# Mutating a helical minibinder against a DUF4382 domain

The binder covers a patch of β-strands and adjoining loops on a DUF4382 domain-containing protein from the Bacteroidota/Chlorobiota group. Valines, threonines and alanines make up much of this surface, with charged side chains toward one end.

Target sequence: MSTMQRLLRYAGSGLLALALASCAEETGPETTVVNAKVDGVLFTSQVVTNLHATSSLRFTAVQAATSDTIVIDMPKIQGTGSLVIGGKGGVVAEYRAPGKYFTSIDTLNSVQGSVELSQFDDKGAVGIFTFQAYQNKDANGEIVVVNEGSFSIKF

Starting binder, 63 residues: SEEELRSEERYLEELEAALRQVERKNADVKGGEALAEYLSVRRALKRAIRRQRRYVRRLRRAQ

Modelled complex:
Amino acid sequence: MSTMQRLLRYAGSGLLALALASCAEETGPETTVVNAKVDGVLFTSQVVTNLHATSSLRFTAVQAATSDTIVIDMPKIQGTGSLVIGGKGGVVAEYRAPGKYFTSIDTLNSVQGSVELSQFDDKGAVGIFTFQAYQNKDANGEIVVVNEGSFSIKF
Amino acid sequence: SEEELRSEERYLEELEAALRQVERKNADVKGGEALAEYLSVRRALKRAIRRQRRYVRRLRRAQ
């Protein structure tokens, strides 16, 4: 019973994951949007620029009404899956508002968040993210917490 | 603070690119709610760009 149920669970999960990945790759993003909550406050942007190559993506999402800005820079993408923000992986997140600049870079190279990519190909990029970031690269200074991040970016 | 200046110059470039994207996306927008929304977004980005340009100029003088 347990072995059969585990196999059925894995088969079911695998099928669902395969179907989602297949659908995302085939259709690609039709529109461009980035959403998040910045210290619990809704951020939404349809004004997104990007620089992408075969294995890298930097996007800049501007919430036009406020000029508040989220940047995610992923310099080494090796397919879909998880990327660590902070640490030694080179992924950097930034948050900007008038007069304020926060970066996930700190002097300790600590893990600050993650990106989960569900699509990255010639049609676009889709994923979710969360991170924290520091003013003046100071882990003891003012911080911002960005949760519930999502992006869908048409190339 | 040379790193700070380069960072703030990049932010200015990103805001300017955002404005260009908004203008391209709305090149054929006609009257009504869509036009009002476009003009509001454009105005907000232009204000942000002016503010950032002044800040970058101040940083350059401090170098």
């Amino acid at each position: 019973m347990s072995t059969m149920q585990r196999l059925l669970r894995y088969a079911g999960s695998g099928l669902l994951a395969l179907a989602l990945a297949s659908c995302a790759e085939e259709t690609g993003p039709e529109t461009t949007v980035v959403n998040a909550k910045v210290d619990g406050v809704l951020f939404t942007s349809q004004v997104v620029t990007n620089l992408h190559a075969t294995s890298s993506l930097r996007f800049t999402a501007v919430q036009a009404a406020t000029s508040d800005t989220i940047v995610i820079d992923m310099p080494k993408i090796q397919g879909t899956g998880s990327l660590v923000i902070g640490g030694k992986g080179g992924v950097v997140a930034e948050y900007r508002a008038p007069g304020k600049y926060f970066t996930s870079i700190d002097t300790l190279n600590s893990v600050q968040g993650s990106v989960e990519l569900s699509q990255f190909d010639d049609k676009g990029a889709v994923g979710i993210f969360t991170f924290q970031a520091y003013q003046n690269k100071d882990a003891n200074g003012e911080i911002v917490v960005v949760n519930e991040g999502s992006f869908s970016i048409k190339f | 603070s040379e790193e700070e200046l380069r960072s703030e110059e990049r932010y200015l470039e990103e805001l300017e690119a955002a404005l260009r994207q908004v203008e391209r996306k709305n090149a054929d927008v006609k009257g009504g709610e869509a036009l009002a929304e476009y003009l509001s977004v454009r105005r907000a980005l232009k204000r942000a760009i002016r503010r950032q340009r002044r800040y970058v100029r101040r940083l350059r003088r401090a170098q």

The binder's first helix runs from target Arg96 and Arg58 across Val62 to Val47, while its second helix touches the loop carrying target Ala64. Each candidate is made by mutating the working design, the best binder so far, and is compared with it. All structures and binding effects here are computed, and only experiments could confirm them.

## Val41Glu

Val41, in the binder's second helix, rests against target Ala64. With glutamate here, the modelled interaction gets much stronger, and the candidate becomes the working design.

Glu41 packs against both Ala64 and Ala65 of the target. Binder Gln21 also gains contact with target Val47, and binder Lys25 hydrogen-bonds to the backbone of target Gln46. Glu41 forms no salt bridge with the target, so the benefit may come from a flexible, medium-length side chain fitting the loop.

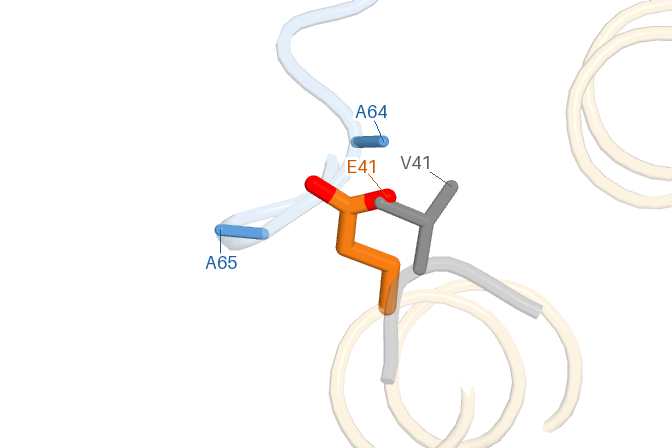
Val41Glu beside target Ala64 and Ala65, with the old side chain gray, the new one orange and target residues blue. Only one of the repeated predictions is pictured each time, with dashes for its possible hydrogen bonds; only those that persist from model to model count as bonds in the text.

## Leu45Gln

One turn along, binder Leu45 only grazes target Val62 and Ala64. Glutamine leaves the modelled interaction essentially unchanged and is not kept.

Gln45 hydrogen-bonds to target Ser67 and the backbone of target Ala64. Polar groups must shed water to form such bonds, which may cancel the gain.

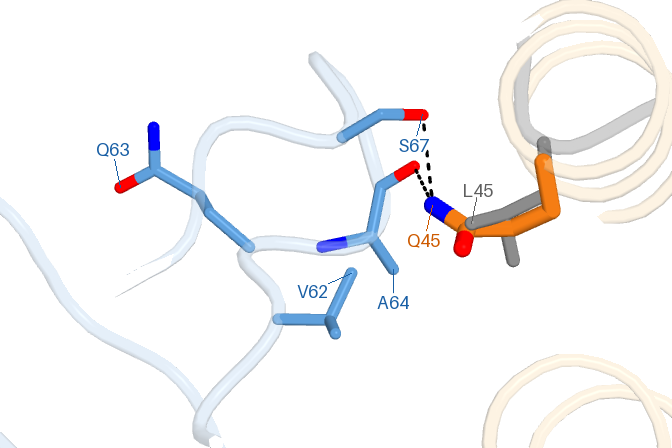
Leu45Gln with target Val62, Ala64 and Ser67.

## Lys25Arg/Glu41Arg

Binder Lys25 bonds to the backbone of target Gln46, and binder Glu41 lies against the target's alanine loop. When both become arginine, the modelled interaction weakens sharply, so the pair is dropped.

The binder has no reliable placement. The bulkier side chain and reversed charge at position 41 are plausible causes, though this candidate cannot separate the mutations.

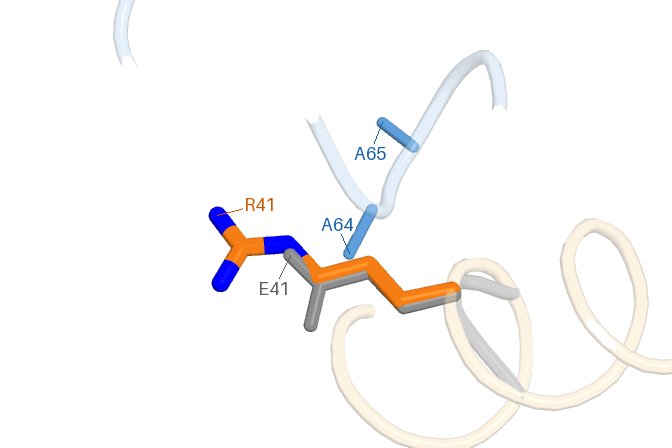
Glu41Arg overlaid on the working design's pose, near target Ala64 and Ala65.

## Leu35Tyr/Ala48Gly

In the binder's second helix, Leu35 has no lasting target contact and Ala48 just brushes target Ser67. The modelled interaction gets stronger, and both mutations are carried forward.

Tyr35 and Gly48 touch the target no more than their predecessors did, so local contacts do not explain the gain. The first helix changes instead. Binder Glu3 forms a salt bridge with target Lys137, and binder Ser7 hydrogen-bonds to target Arg96. Binder Glu8, Arg10 and Tyr11 lose contacts with target Arg96, Arg58 and Thr69, respectively.

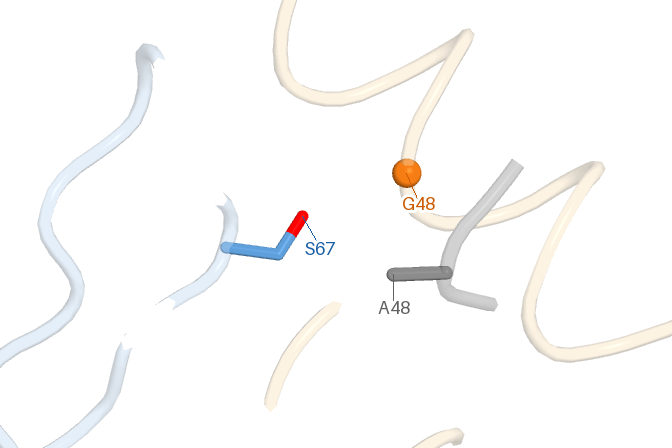
Ala48Gly next to target Ser67.

## Leu15Ala

Leu15, in the binder's first helix, packs against target Ser67. Trimming it to alanine makes the modelled interaction much weaker, and leucine stays.

No dependable pose emerges. A methyl group probably leaves a gap where leucine filled the space between helix and sheet.

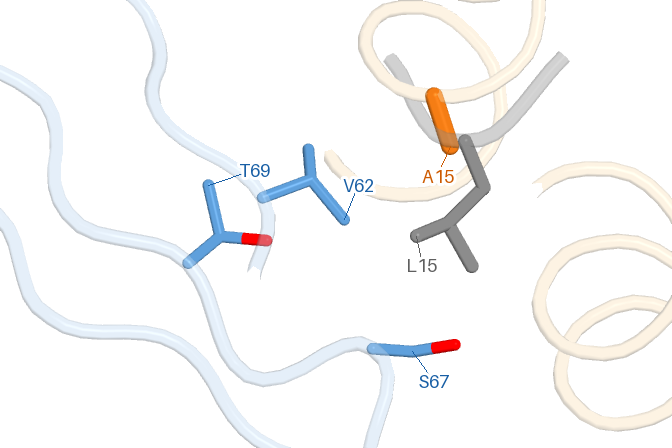
Leu15Ala with target Val62, Ser67 and Thr69.

## Glu3Gln/Lys25Arg

Binder Glu3 pairs with target Lys137, while binder Lys25 bonds to the backbone of target Gln46. The modelled interaction holds about level, and neither mutation is adopted.

Gln3 loses the salt bridge, which therefore seems dispensable. Arg25 preserves the backbone bond, pointing to Glu41Arg as the likelier problem in the double-arginine candidate.

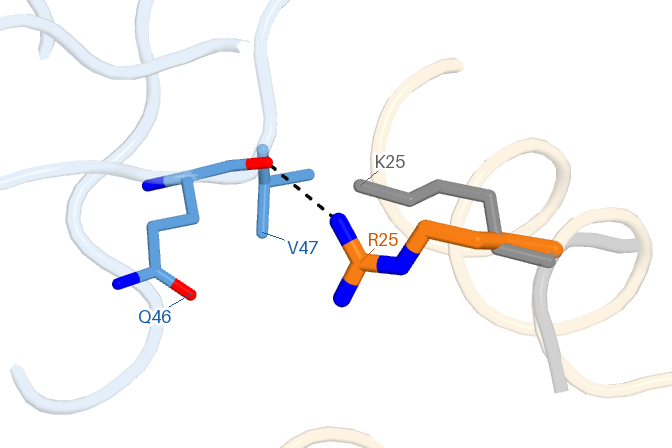
Lys25Arg beside target Gln46 and Val47.

## Glu14Phe/Gln21Glu

Binder Glu14 packs on target Thr60 and forms salt bridges with target Arg58 and Arg96, but sits near the like charge of target Glu94. Binder Gln21 bonds to the backbone of target Val48. Together these mutations strengthen the modelled interaction and enter the working design.

Phe14 lies against target Thr60, Val71 and Arg96. Glu21 trades the backbone bond for packing on target Val47 and Thr49, and binder Ala44 loses touch with target Ala65. Covering nonpolar surface and removing a repulsion may outweigh the lost salt bridges, but neither mutation can claim the gain alone.

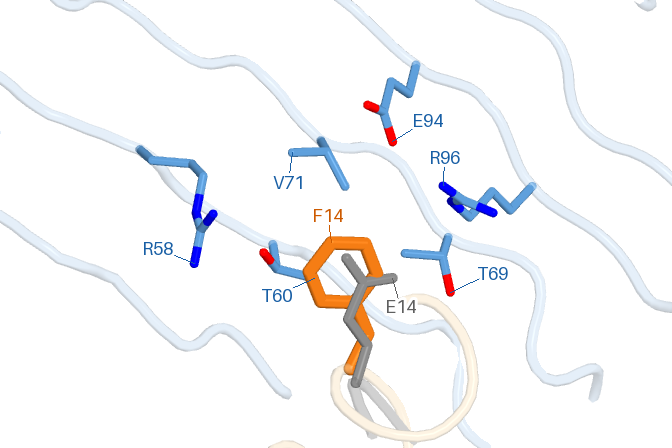
Glu14Phe among target Arg58, Thr60, Val71, Glu94 and Arg96.

## Glu21Arg/Glu41Asp

Binder Glu21 rests on target Val47 and Thr49, and binder Glu41 on target Ala64. This pair yields a far weaker modelled interaction and is discarded.

The complex has no trustworthy arrangement. Arginine adds bulk and reverses the charge, while aspartate keeps the charge but shortens the reach. Either could be responsible.

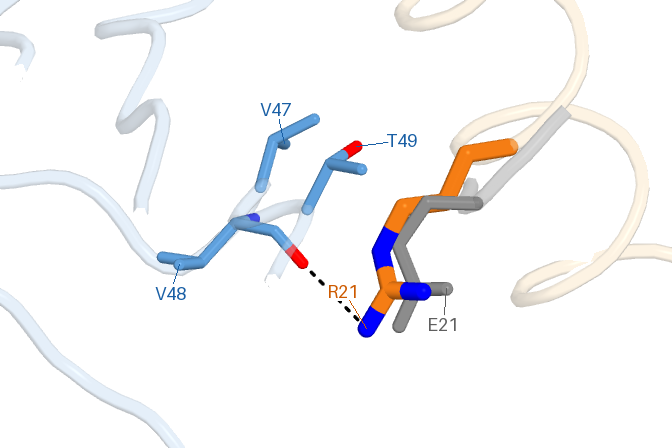
Glu21Arg with target Val47, Val48 and Thr49.

## Ala18Tyr/Leu45Glu

Binder Ala18 sits against target Val62, and binder Leu45 against target Ala64. The modelled interaction becomes much weaker, so both original residues remain.

The binder's position cannot be predicted with confidence. Tyrosine may be too large for the space alanine occupies, and glutamate may bring an unpaired charge against nonpolar surface.

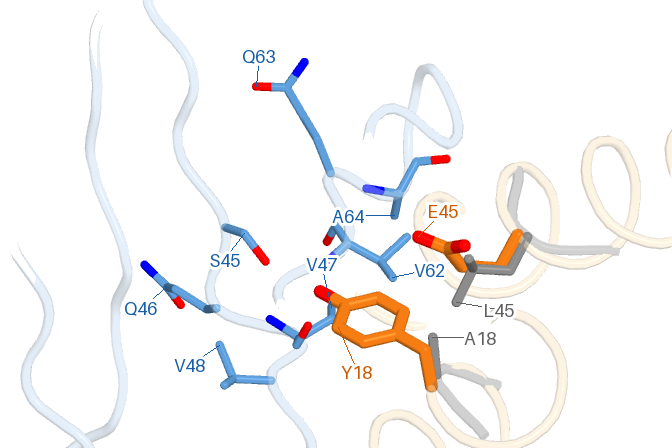
Ala18Tyr/Leu45Glu overlaid on the working design's pose, near target Val47, Val62 and Ala64.

## Tyr11Glu/Phe14Asp

Binder Tyr11 bonds to the backbone of target Ser67 and packs on target Arg96 and Ala97. Binder Phe14 covers target Thr60, Val71 and Arg96. Replacing both rings with acids greatly weakens the modelled interaction, and the candidate is set aside.

Both acids form salt bridges with target Arg96, and Glu11 hydrogen-bonds to target Thr69. However, the binder shifts, its Ser7 lets go of target Arg96, and packing on target Val71 and Ala97 disappears. Charge pairing appears a poor substitute for nonpolar coverage here.

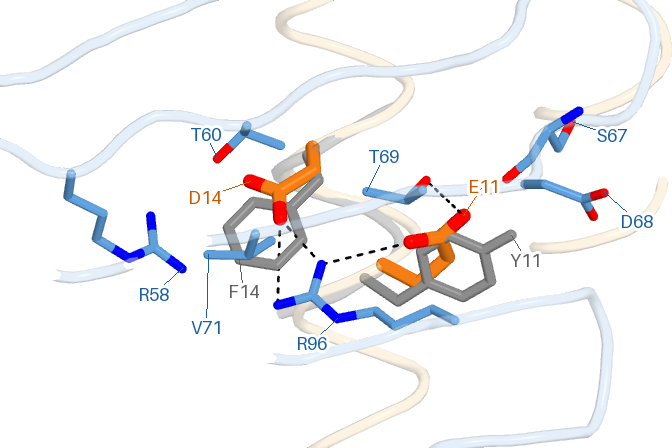
Tyr11Glu/Phe14Asp with target Thr60, Ser67, Thr69, Val71 and Arg96.

## Phe14Leu/Arg51Met

Binder Phe14 spans target Thr60, Val71 and Arg96, while binder Arg51 bonds to target Ser67 and leans on target Pro98. Little changes in the modelled interaction, and the working design stands.

Leu14 reaches only target Thr60, and Met51 makes no persistent contact. Binder Tyr11 and Ala44 gain packing on target Ser67 and Ala64, respectively, which may compensate. Position 14 apparently need not be aromatic.

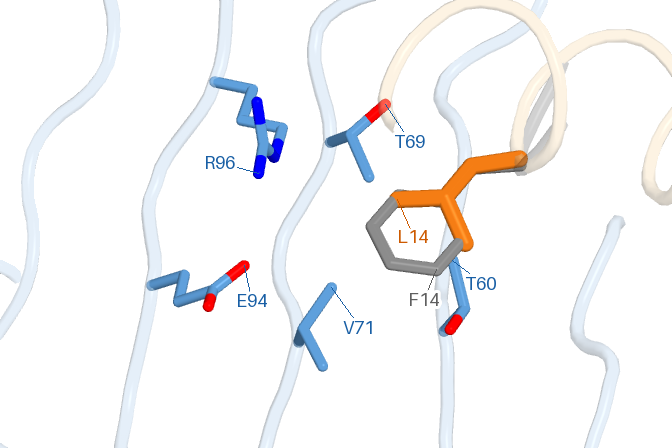
Phe14Leu with target Thr60, Val71 and Arg96.

## Val22Ile

Binder Val22 packs against target Val47. With isoleucine, the modelled interaction is about as strong as before, so valine is retained.

Ile22 meets the same partner, suggesting that the extra carbon fits but adds little.

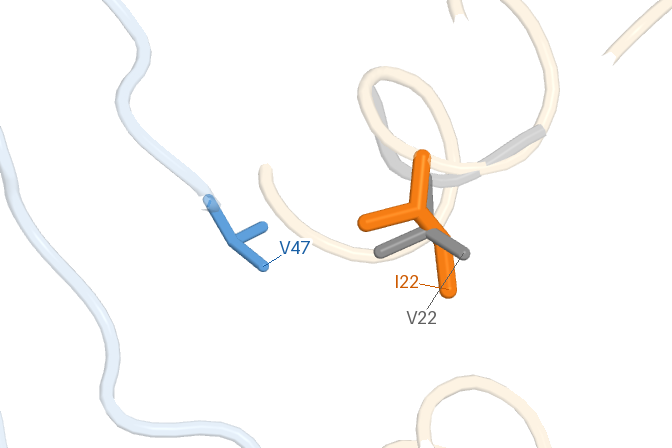
Val22Ile against target Val47.

## Leu15Phe

In the working design, binder Leu15 contacts target Val62 and Ser67. Phenylalanine makes the modelled interaction far weaker and is rejected.

No convincing pose is found. Since alanine also fares badly, this space probably needs a close match to leucine's size and shape.

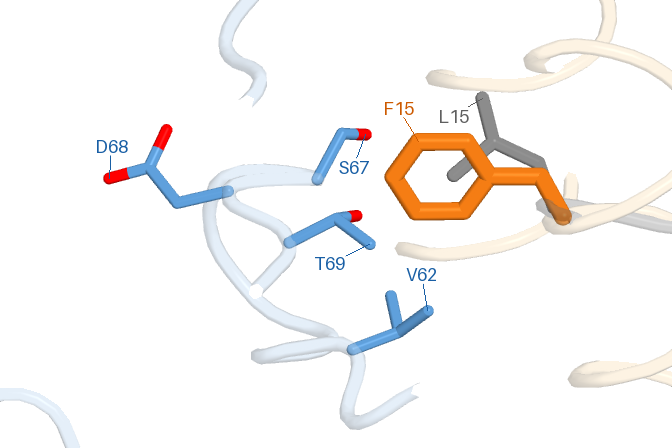
Leu15Phe overlaid on the working design's pose, near target Val62, Ser67 and Thr69.

## Ala17Leu

Binder Ala17 lies at the fringe of target Thr49. Leucine has no clear effect on the modelled interaction and is not carried forward.

Leu17 also only skims that threonine, so its added bulk probably covers little of the target.

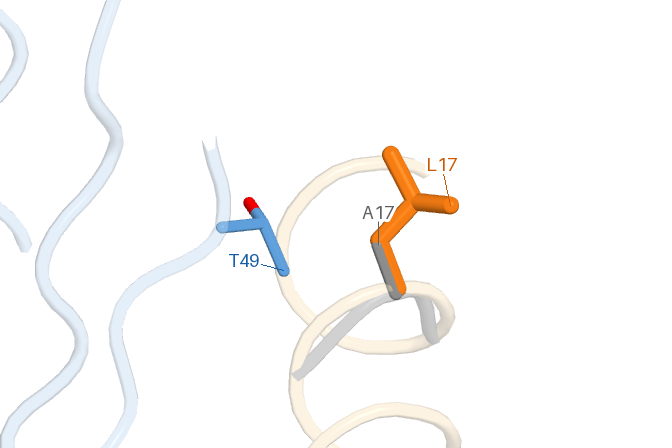
Ala17Leu near target Thr49.

## Glu3Gln/Leu45Ile

Binder Glu3 forms its salt bridge with target Lys137, and binder Leu45 touches target Ala64. The modelled interaction stays much the same, and the working design is unaltered.

The salt bridge is again lost. Ile45 packs on target Val47 as well as Ala64, binder Glu41 moves from target Ala64 to Val47, and binder Ala44 meets target Ala64. This region seems to allow several comparable arrangements.

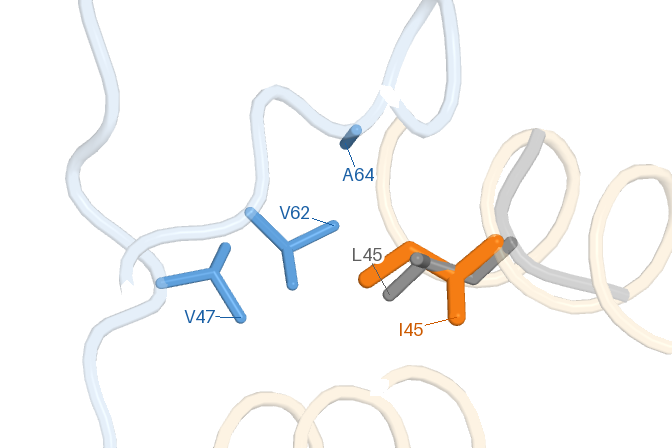
Leu45Ile with target Val47, Val62 and Ala64.

## Tyr11Trp/Arg51Lys

Binder Tyr11 bonds to the backbone of target Ser67 and packs on target Arg96 and Ala97. Binder Arg51 contacts target Ser67 and Pro98. A much weaker modelled interaction results, and neither mutation is kept.

Trp11 packs on target Ser67, Arg96, Ala97 and Pro98 and bonds to target Thr69, but the backbone bond is gone. Lys51 loses hold of the target. Because Met51 did likewise in a candidate that held level, tryptophan is the likelier cause, perhaps through its bulk or its lack of tyrosine's hydroxyl.

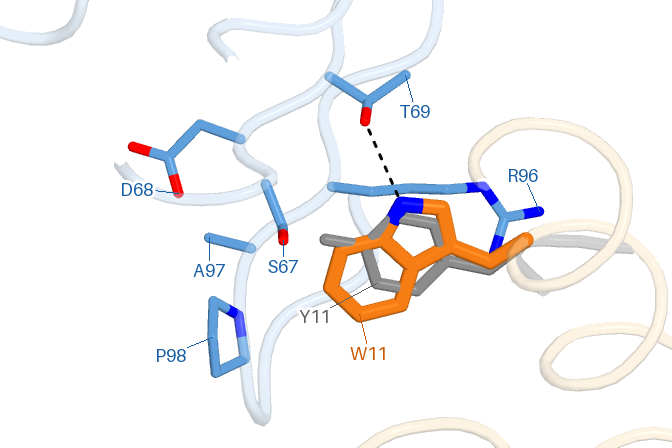
Tyr11Trp among target Ser67, Thr69, Arg96, Ala97 and Pro98.

## Glu41Met/Ala44Pro

Binder Glu41 packs on target Ala64, and binder Ala44 lightly touches target Ala64 and Ala65. The modelled interaction is neither clearly stronger nor weaker, so the pair is not adopted.

Met41 keeps the contact, and Pro44 packs on both alanines, although proline usually strains a helix. Methionine resembles glutamate in length, suggesting that fit matters more than negative charge at position 41.

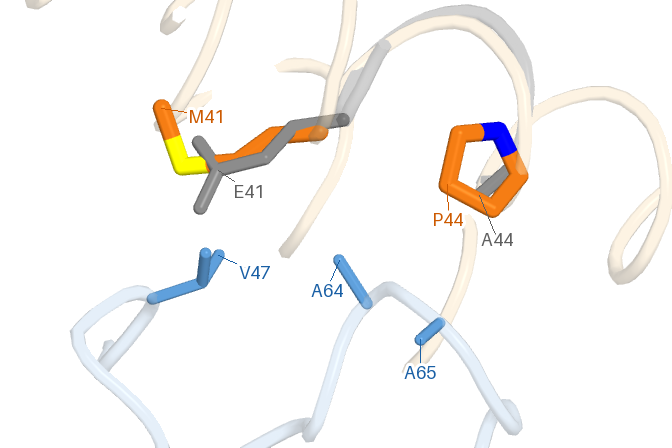
Glu41Met/Ala44Pro with target Val47, Ala64 and Ala65.

## What this target wants from a binder

The best design carries Glu14Phe/Gln21Glu/Leu35Tyr/Val41Glu/Ala48Gly. Its modelled interaction is much stronger than the starting binder's, and its interface is confidently predicted.

Final sequence: SEEELRSEERYLEFLEAALREVERKNADVKGGEAYAEYLSERRALKRGIRRQRRYVRRLRRAQ

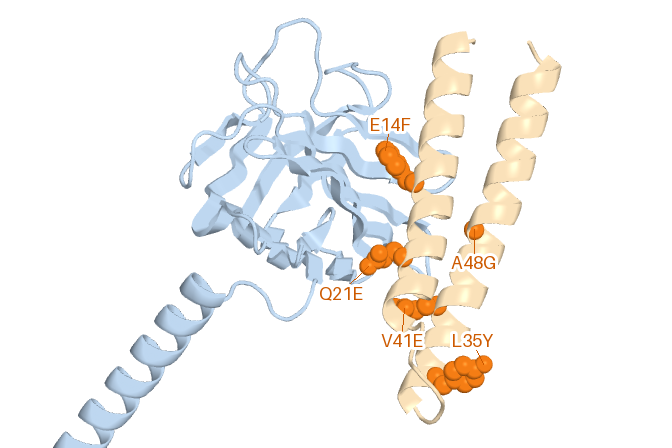
The final complex, with the target pale blue, the binder pale orange and side chains that differ from the start as orange spheres.

The predictions favor a closely fitted, largely nonpolar face on the binder's first helix. Position 15 prefers leucine, against target Val62 and Ser67. Tyrosine suits position 11, where it can pack on target Arg96 while bonding to the backbone of target Ser67. Position 14 does well with phenylalanine or leucine over target Thr60, and position 18 probably needs to stay small.

Around target Val47, the modelled designs accommodate glutamate at binder position 21, valine or isoleucine at 22, and lysine or arginine at 25. On the second helix, they favor a flexible, medium-length side chain at 41, facing target Ala64. Position 45 accepts leucine, isoleucine or glutamine. Tyr35 and Gly48 help as a pair, for reasons that remain unclear.

The predictions argue most directly against alanine or phenylalanine at binder position 15. With less certainty, because they come in pairs, they also disfavor acids at 11 and 14, tryptophan at 11, tyrosine at 18, arginine at 21, arginine or aspartate at 41, and glutamate at 45. Added salt bridges and hydrogen bonds are not enough in these models, where a close fit to the sheet appears to count for more.